Engineer: The target is a methylated-DNA--protein-cysteine methyltransferase from Pseudomonadota: MKDSNELHRQILEVIALIPYGKVATYGQIAKLAGIPKHARLVGYVLKHLDQESSIPWHRVINSQGKISVIRINEKGENIQKQLLADEGIYVLNNKINLKVFSWIP

The starting binder is a nanobody: QVQLVESGGGLVQAGGSLRLSCAASGFTLSTSLMAWFRRAPGKEREFVAYIYLRIDHTEYTDSVKGRFTISRDHAKNTVSLQMNSLRPEDTAVYYCAKLEVTGSNLRTYWGQGTRVTVSA

Here is the predicted structure of the unmutated complex.
């Protein structure tokens, strides 16, 4: 039985699969979660995720390799960019080189 | 309660093989996210492989692809790591882990580890 709480949990479980140093797209996560036509639900779950969550939300990007501009600290710095840099994932102009960093499940 | 016990570590020459086992108790293995991590001397613990049993999906760190295979034995409630073509840089303490999503957080249960030493 899949209700919205179970789908949200499954999305987070798939996101937890993304290895250190790799990224995945919203569509990739939706596909692995069994809801390939619902990438927007992945975005919704991540938008409402606690910023201090241990789920590696920072490893999720859009299909163009761009990071989200939503999570900004008090100094105007992008939190996702900082977390990715800690893993050696380089972001230039809010974009990541998918050929290098894309998770290939 | 969740318990993970690793076994199968030891000393082996480069090019050799070892099979690690993780005996699991206190949870349903068939829907779990299970992983192997390792900690080499002087380094941080790093990801090696996982198996997500809900969708029968596996993944490996790049340095072990084609050499290591993670698998399960449902009858014995174990997860195994077959390690082939071992190299000195594979020397580490290997840990079995269970990853569990609770609410919006990830909790990790660790085993105590099993030591693997690969001699030149």
């Amino acid at each position: 039985m899949k209700d919205s709480n179970e789908l949200h949990r499954q999305i987070l479980e798939v996101i937890a699969l993304i290895p250190y140093g790799k990224v995945a797209t919203y569509g990739q996560i939706a596909k692995l979660a069994g809801i390939p036509k619902h990438a927007r639900l992945v975005g919704y779950v991540l938008k409402h995720l606690d910023q201090e969550s241990s789920i590696p939300w920072h490893r999720v990007i859009n299909s163009q390799g761009k990071i989200s501009v939503i999570r900004i600290n008090e100094k105007g710095e992008n939190i996702q960019k900082q977390l990715l840099a800690d893993e050696g994932i380089y972001v230039l102009n809010n974009k990541i080189n998918l050929k290098v960093f894309s998770w290939i499940p | 309660q969740v318990q993970l016990v690793e076994s199968g570590g030891g000393l082996v020459q480069a090019g050799g093989s070892l099979r690690l086992s993780c005996a699991a108790s206190g949870f349903t293995l068939s829907t779990s996210l299970m992983a192997w991590f390792r900690r080499a001397p002087g380094k941080e613990r790093e990801f090696v492989a996982y198996i997500y049993l809900r969708i029968d999906h596996t993944e490996y760190t790049d340095s072990v692809k084609g050499r290591f295979t993670i698998s399960r034995d449902h009858a014995k409630n174990t997860v195994s790591l077959q390690m082939n073509s071992l190299r000195p840089e594979d020397t580490a303490v290997y840990y079995c882990a269970k990853l569990e999503v609770t609410g919006s957080n990830l909790r990790t249960y660790w085993g105590q580890g099993t030591r693997v030493t690969v001699s030149a």

How does it sit?

Analyst: All structures and effects of swaps here are computed predictions, not measurements. Numbering is sequential along each chain, not by an antibody scheme.

The nanobody's L33, Y50 and Y52 gather around L17 on a target helix, while Y52 and R54 engage target E13. CDR2's H57 and E59 meet target W103. In CDR3, V101 and L106 lie against the helix, and residues 104 to 106 hydrogen-bond to the target loop at S53 and S54.

Engineer: What does H57F do in CDR2?

Analyst: Predicted binding is improved. Phenylalanine keeps histidine's packing against target W103 and P105 and also reaches L17. This nonpolar patch probably prefers a more hydrophobic partner. F57 joins the baseline.

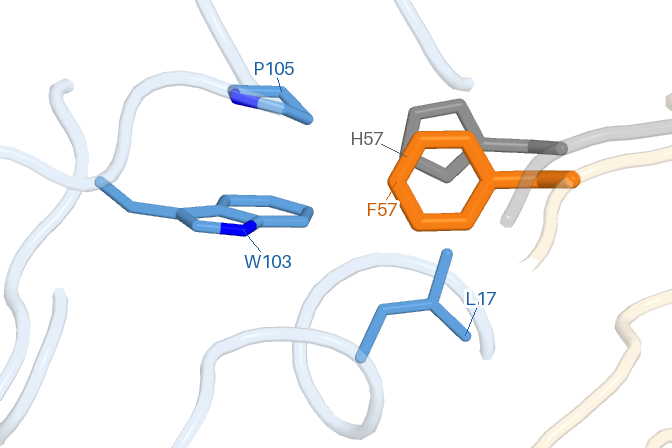
H57F beside target L17, W103 and P105, with the old side chain gray, the new one orange and target residues blue. These views use one predicted model apiece and draw its polar contacts as dashes; only those that persist from model to model count as bonds in the text.

Engineer: And Y52R?

Analyst: The calculation strongly disfavors it. Tyrosine hydrogen-bonds to target E13 and rests against E13 and L17, whereas the arginine variant has no reliable placement. A charge complementary to E13 apparently cannot replace the ring.

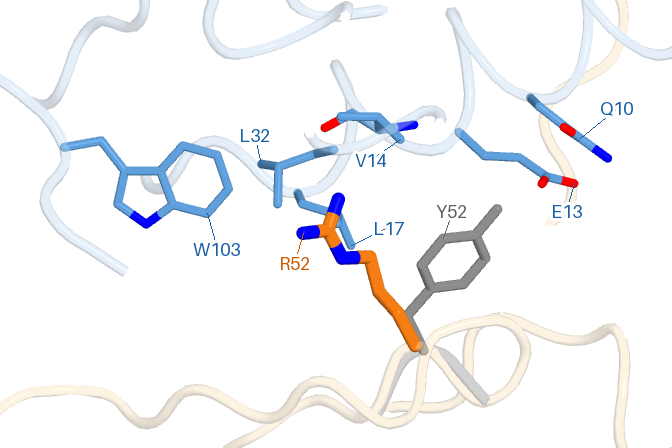
Y52R laid onto the earlier pose, near target E13, V14 and L17.

Engineer: What about S104N in CDR3?

Analyst: The modelled interface improves, and N104 is kept. The backbone hydrogen bond to target S53 remains, while asparagine adds a hydrogen bond to H8 and packing against L49. Its longer side chain seems to span a gap that serine leaves.

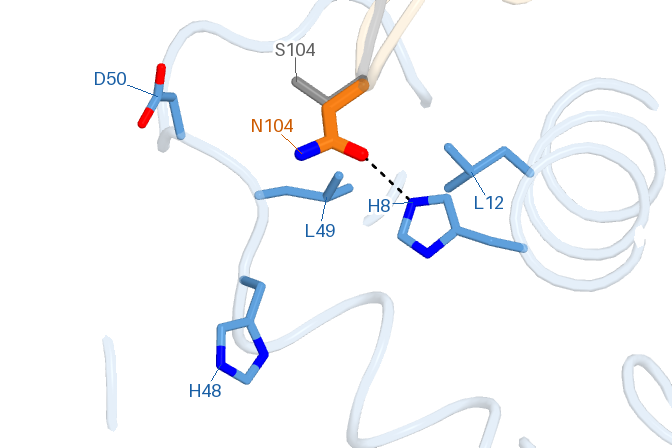
S104N with target H8, L12 and L49.

Engineer: Next door, N105D?

Analyst: Predicted binding is reduced. Aspartate keeps the hydrogen bond to the backbone of target S54 and adds one to S53, so the contacts do not explain the loss. A negative charge near target E52 is one possible cost.

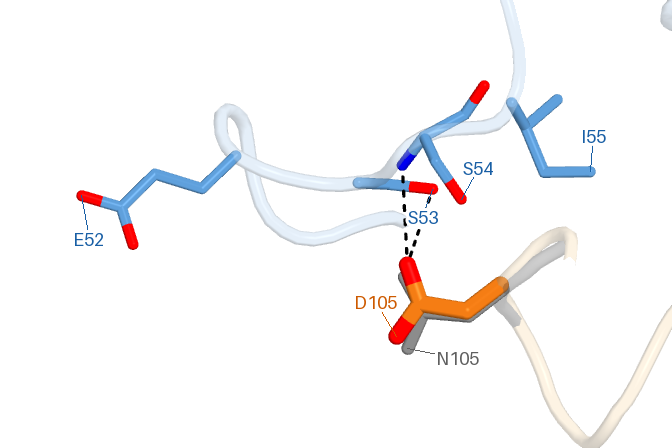
N105D beside target E52, S53 and S54.

Engineer: How does Y52N fare?

Analyst: It is predicted to destabilize the complex greatly. The pose shifts, and asparagine bonds to the backbone of target L32 instead of holding E13 and L17. The binder's L33 and F57 also leave L17, and new contacts elsewhere evidently fail to compensate.

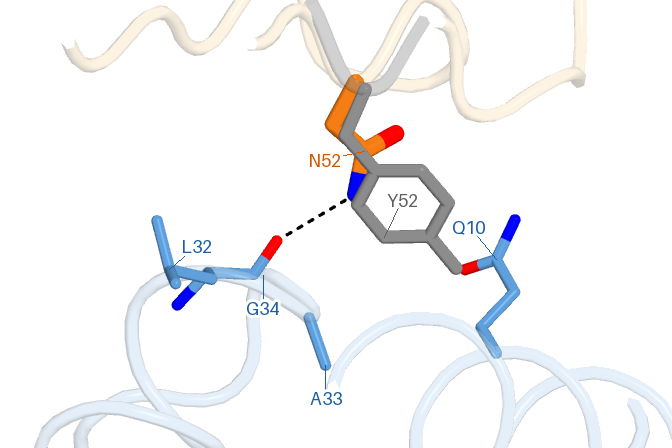
Y52N with the old binder laid onto the new pose, near target Q10 and L32.

Engineer: Suppose F57M, N104Y and N105Y come together.

Analyst: Predicted binding is essentially unchanged, so the baseline stays. M57 keeps target W103 and P105 while trading L17 for L32. Y104 adds packing against target L12, V45 and H48, and Y105 moves from target S54 to D50. Gains and losses may cancel, but they cannot be separated here.

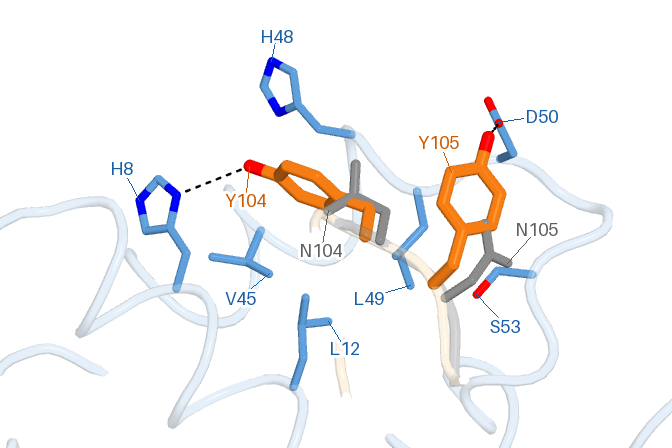
N104Y and N105Y with target H8, L12, H48, L49 and D50.

Engineer: What happens with the binder's R54I?

Analyst: The modelled interface deteriorates sharply. Arginine forms salt bridges with target E6 and E13 and lies against Q10, despite the positive R9 nearby. Isoleucine only grazes R9 and Q10. Losing the charge pairing probably outweighs a new contact between binder F47 and target P19.

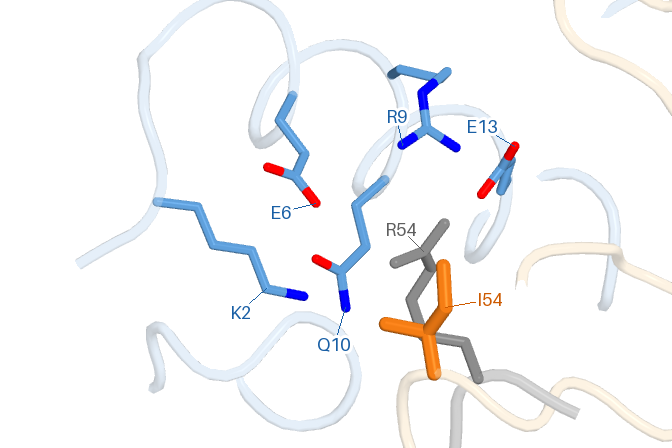
R54I near target E6, R9, Q10 and E13.

Engineer: And Y52F with T102R and N104S?

Analyst: That variant is less likely to bind, by the model. F52 still packs against target E13 and L17 but has no hydroxyl to bond to E13. S104 gives up target H8 and L49, and position 102 makes no lasting contact either way. Undoing S104N could explain the drop, so the hydroxyl's value remains uncertain.

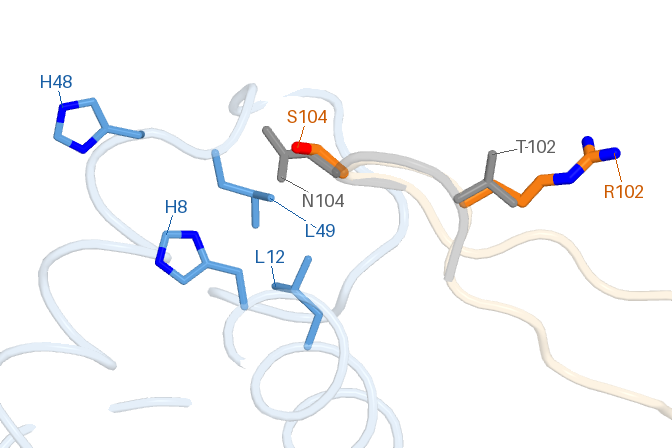
N104S and T102R with target H8, L12 and L49.

Engineer: What does F57L give?

Analyst: The calculation favors it, and L57 enters the baseline. Leucine holds target W103 and P105 without phenylalanine's L17 contact, so the gain is not obvious from contacts. Both beat histidine, which suggests that hydrophobicity matters, with leucine perhaps fitting more comfortably.

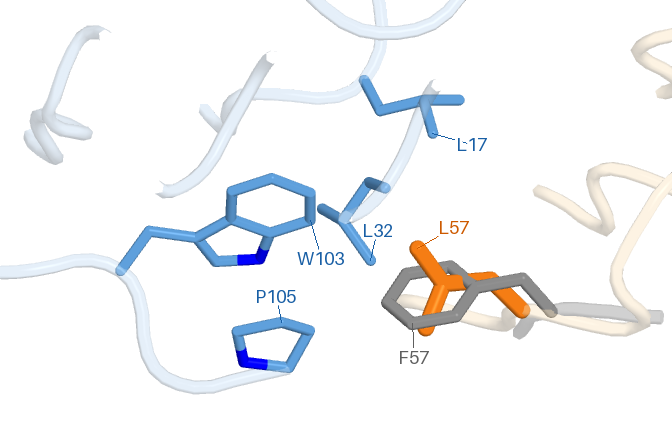
F57L beside target L17, W103 and P105.

Engineer: In CDR1, L33Y?

Analyst: This swap is predicted to destabilize the complex. Tyrosine retains leucine's contact with target L17 and adds packing against A16 and a hydrogen bond to its backbone. Those contacts give no reason for the loss, though the larger ring may be hard to accommodate.

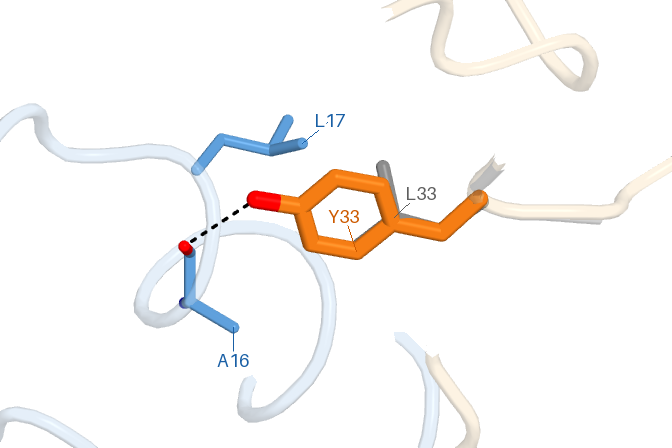
L33Y with target A16 and L17.

Engineer: How about L99E?

Analyst: Predicted binding is about the same, and L99 stays. Neither side chain steadily touches the target, which probably explains the tolerance. Binder L106 gains packing against target S54 without evident benefit.

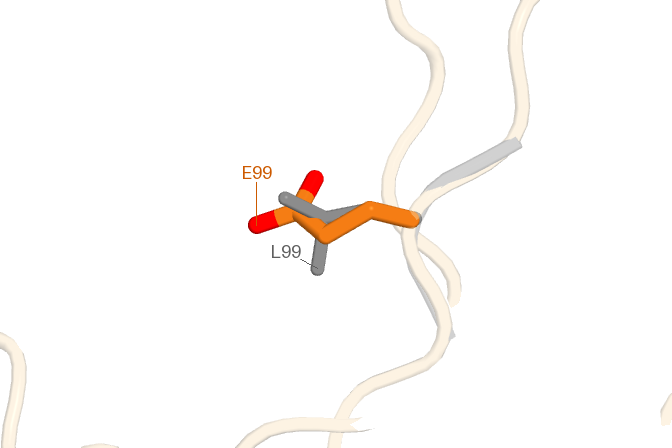
L99E, with no target residue close enough to draw.

Engineer: And R54N on the binder?

Analyst: By the model, binding becomes far less likely. The salt bridges to target E6 and E13 and the Q10 packing vanish, leaving a glancing contact with E13. Taken with isoleucine, this suggests that the site needs reach and positive charge, beyond mere polarity.

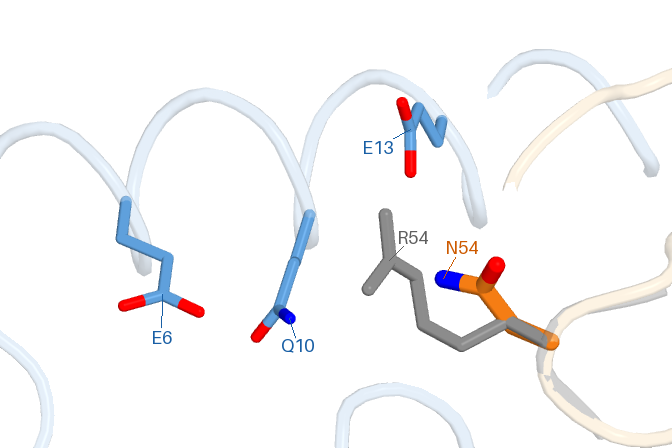
R54N near target E6, Q10 and E13.

Engineer: What about Y50V, I55L and N104Q together?

Analyst: The modelled interface deteriorates. V50 loses tyrosine's hydrogen bond to the backbone of target L17. Binder L55 only brushes target L32, where isoleucine packs, and Q104 bonds to the backbone of target H48 instead of to H8. Binder L57 also slips from W103 and P105 to L17. No single swap can be blamed.

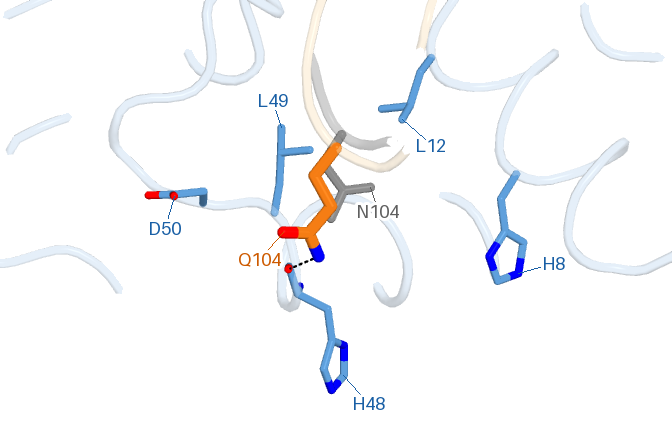
N104Q with target H8, H48 and L49.

Engineer: What is the effect of Y52T?

Analyst: Predicted binding is greatly reduced, and no dependable pose emerges. Threonine has a hydroxyl but is presumably too short to reproduce tyrosine's hold on target E13 and L17.

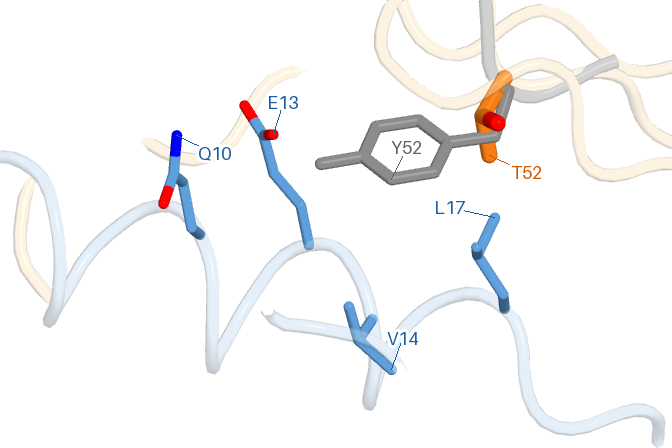
Y52T near target E13, V14 and L17.

Engineer: And Y52K with N104Y and N105Y?

Analyst: The combination is heavily disfavored by the calculation. The baseline's contacts with target E13, L17, H8 and the S53 loop give way to an uncertain placement. Both CDR3 tyrosines are tolerated alongside F57M, so Y52K is the likeliest cause, though it is not isolated.

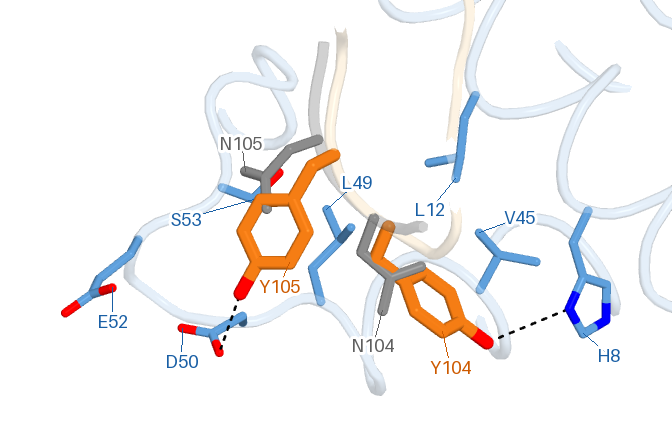
N104Y and N105Y near target H8, L49, D50 and S53.

Engineer: How do L29F, S32A and G103N fare together?

Analyst: They are predicted to stabilize the complex, and all are carried forward. Binder positions 29 and 32 have no steady target contact before or after, and N103 loses glycine's faint touch on target H8 and L12. Neighboring N104 gains packing against L12. The loops may be better shaped, but no one swap can take the credit.

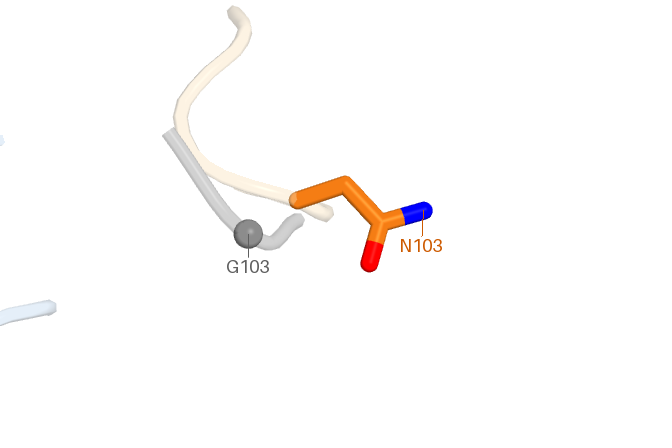
G103N, with no target residue near enough to show.

Engineer: What about L33V, R54W and L106M?

Analyst: The modelled interface deteriorates severely, leaving no trustworthy pose. In the baseline, these positions hold target L17, the E6 and E13 pair, and A16, respectively. Losing arginine is a plausible cause given the other swaps at 54, but the accompanying changes may contribute.

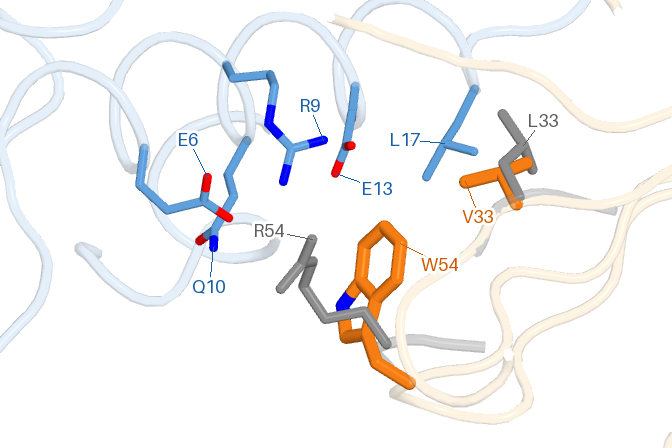
R54W and L33V laid onto the earlier pose, near target E6, E13 and L17.

Engineer: And Y52V?

Analyst: This variant is much less likely to bind, by the model, and cannot be placed with confidence. Valine is hydrophobic, but it cannot replace tyrosine's hydrogen bond to target E13 and probably lacks the reach to cover E13 and L17.

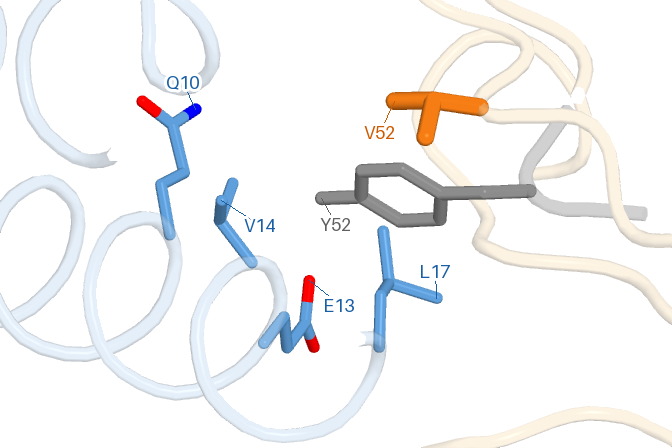
Y52V beside target E13, V14 and L17.

Engineer: Which design comes out best overall?

Analyst: The one carrying L29F, S32A, H57L, G103N and S104N. Its predicted binding is greatly improved over the start, and its interface is modelled with confidence: QVQLVESGGGLVQAGGSLRLSCAASGFTFSTALMAWFRRAPGKEREFVAYIYLRIDLTEYTDSVKGRFTISRDHAKNTVSLQMNSLRPEDTAVYYCAKLEVTNNNLRTYWGQGTRVTVSA

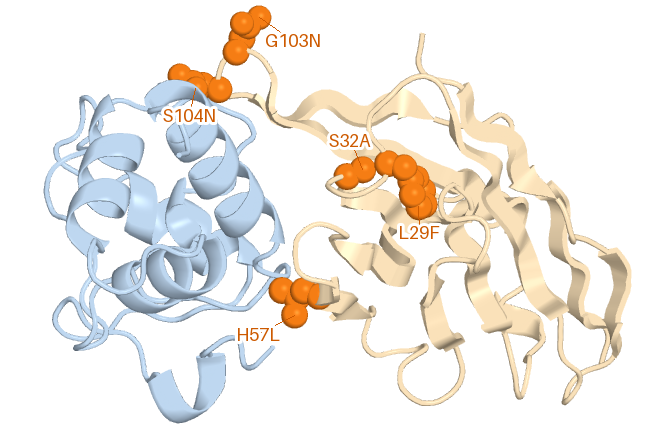
The final complex, with the target pale blue, the binder pale orange and side chains that differ from the start as orange spheres.

Engineer: So what does this target want from a binder?

Analyst: The predictions favor a firm hold on its helix: an aromatic ring at binder position 52, with tyrosine best supported, against target E13 and L17, and arginine at 54 to pair with E6 and E13. The binder's L33, Y50, V101 and L106 supply the surrounding packing.

To one side, they favor a hydrophobic residue at 57, leucine above phenylalanine, against target W103 and P105. To the other, they favor asparagine at 104 for target H8 and L49, and asparagine over aspartate at 105 for target S54.

They most disfavor small or positively charged residues at 52 and the loss of arginine at 54. Tyrosine at 33 is also disfavored, a reminder that extra contacts need not improve predicted binding.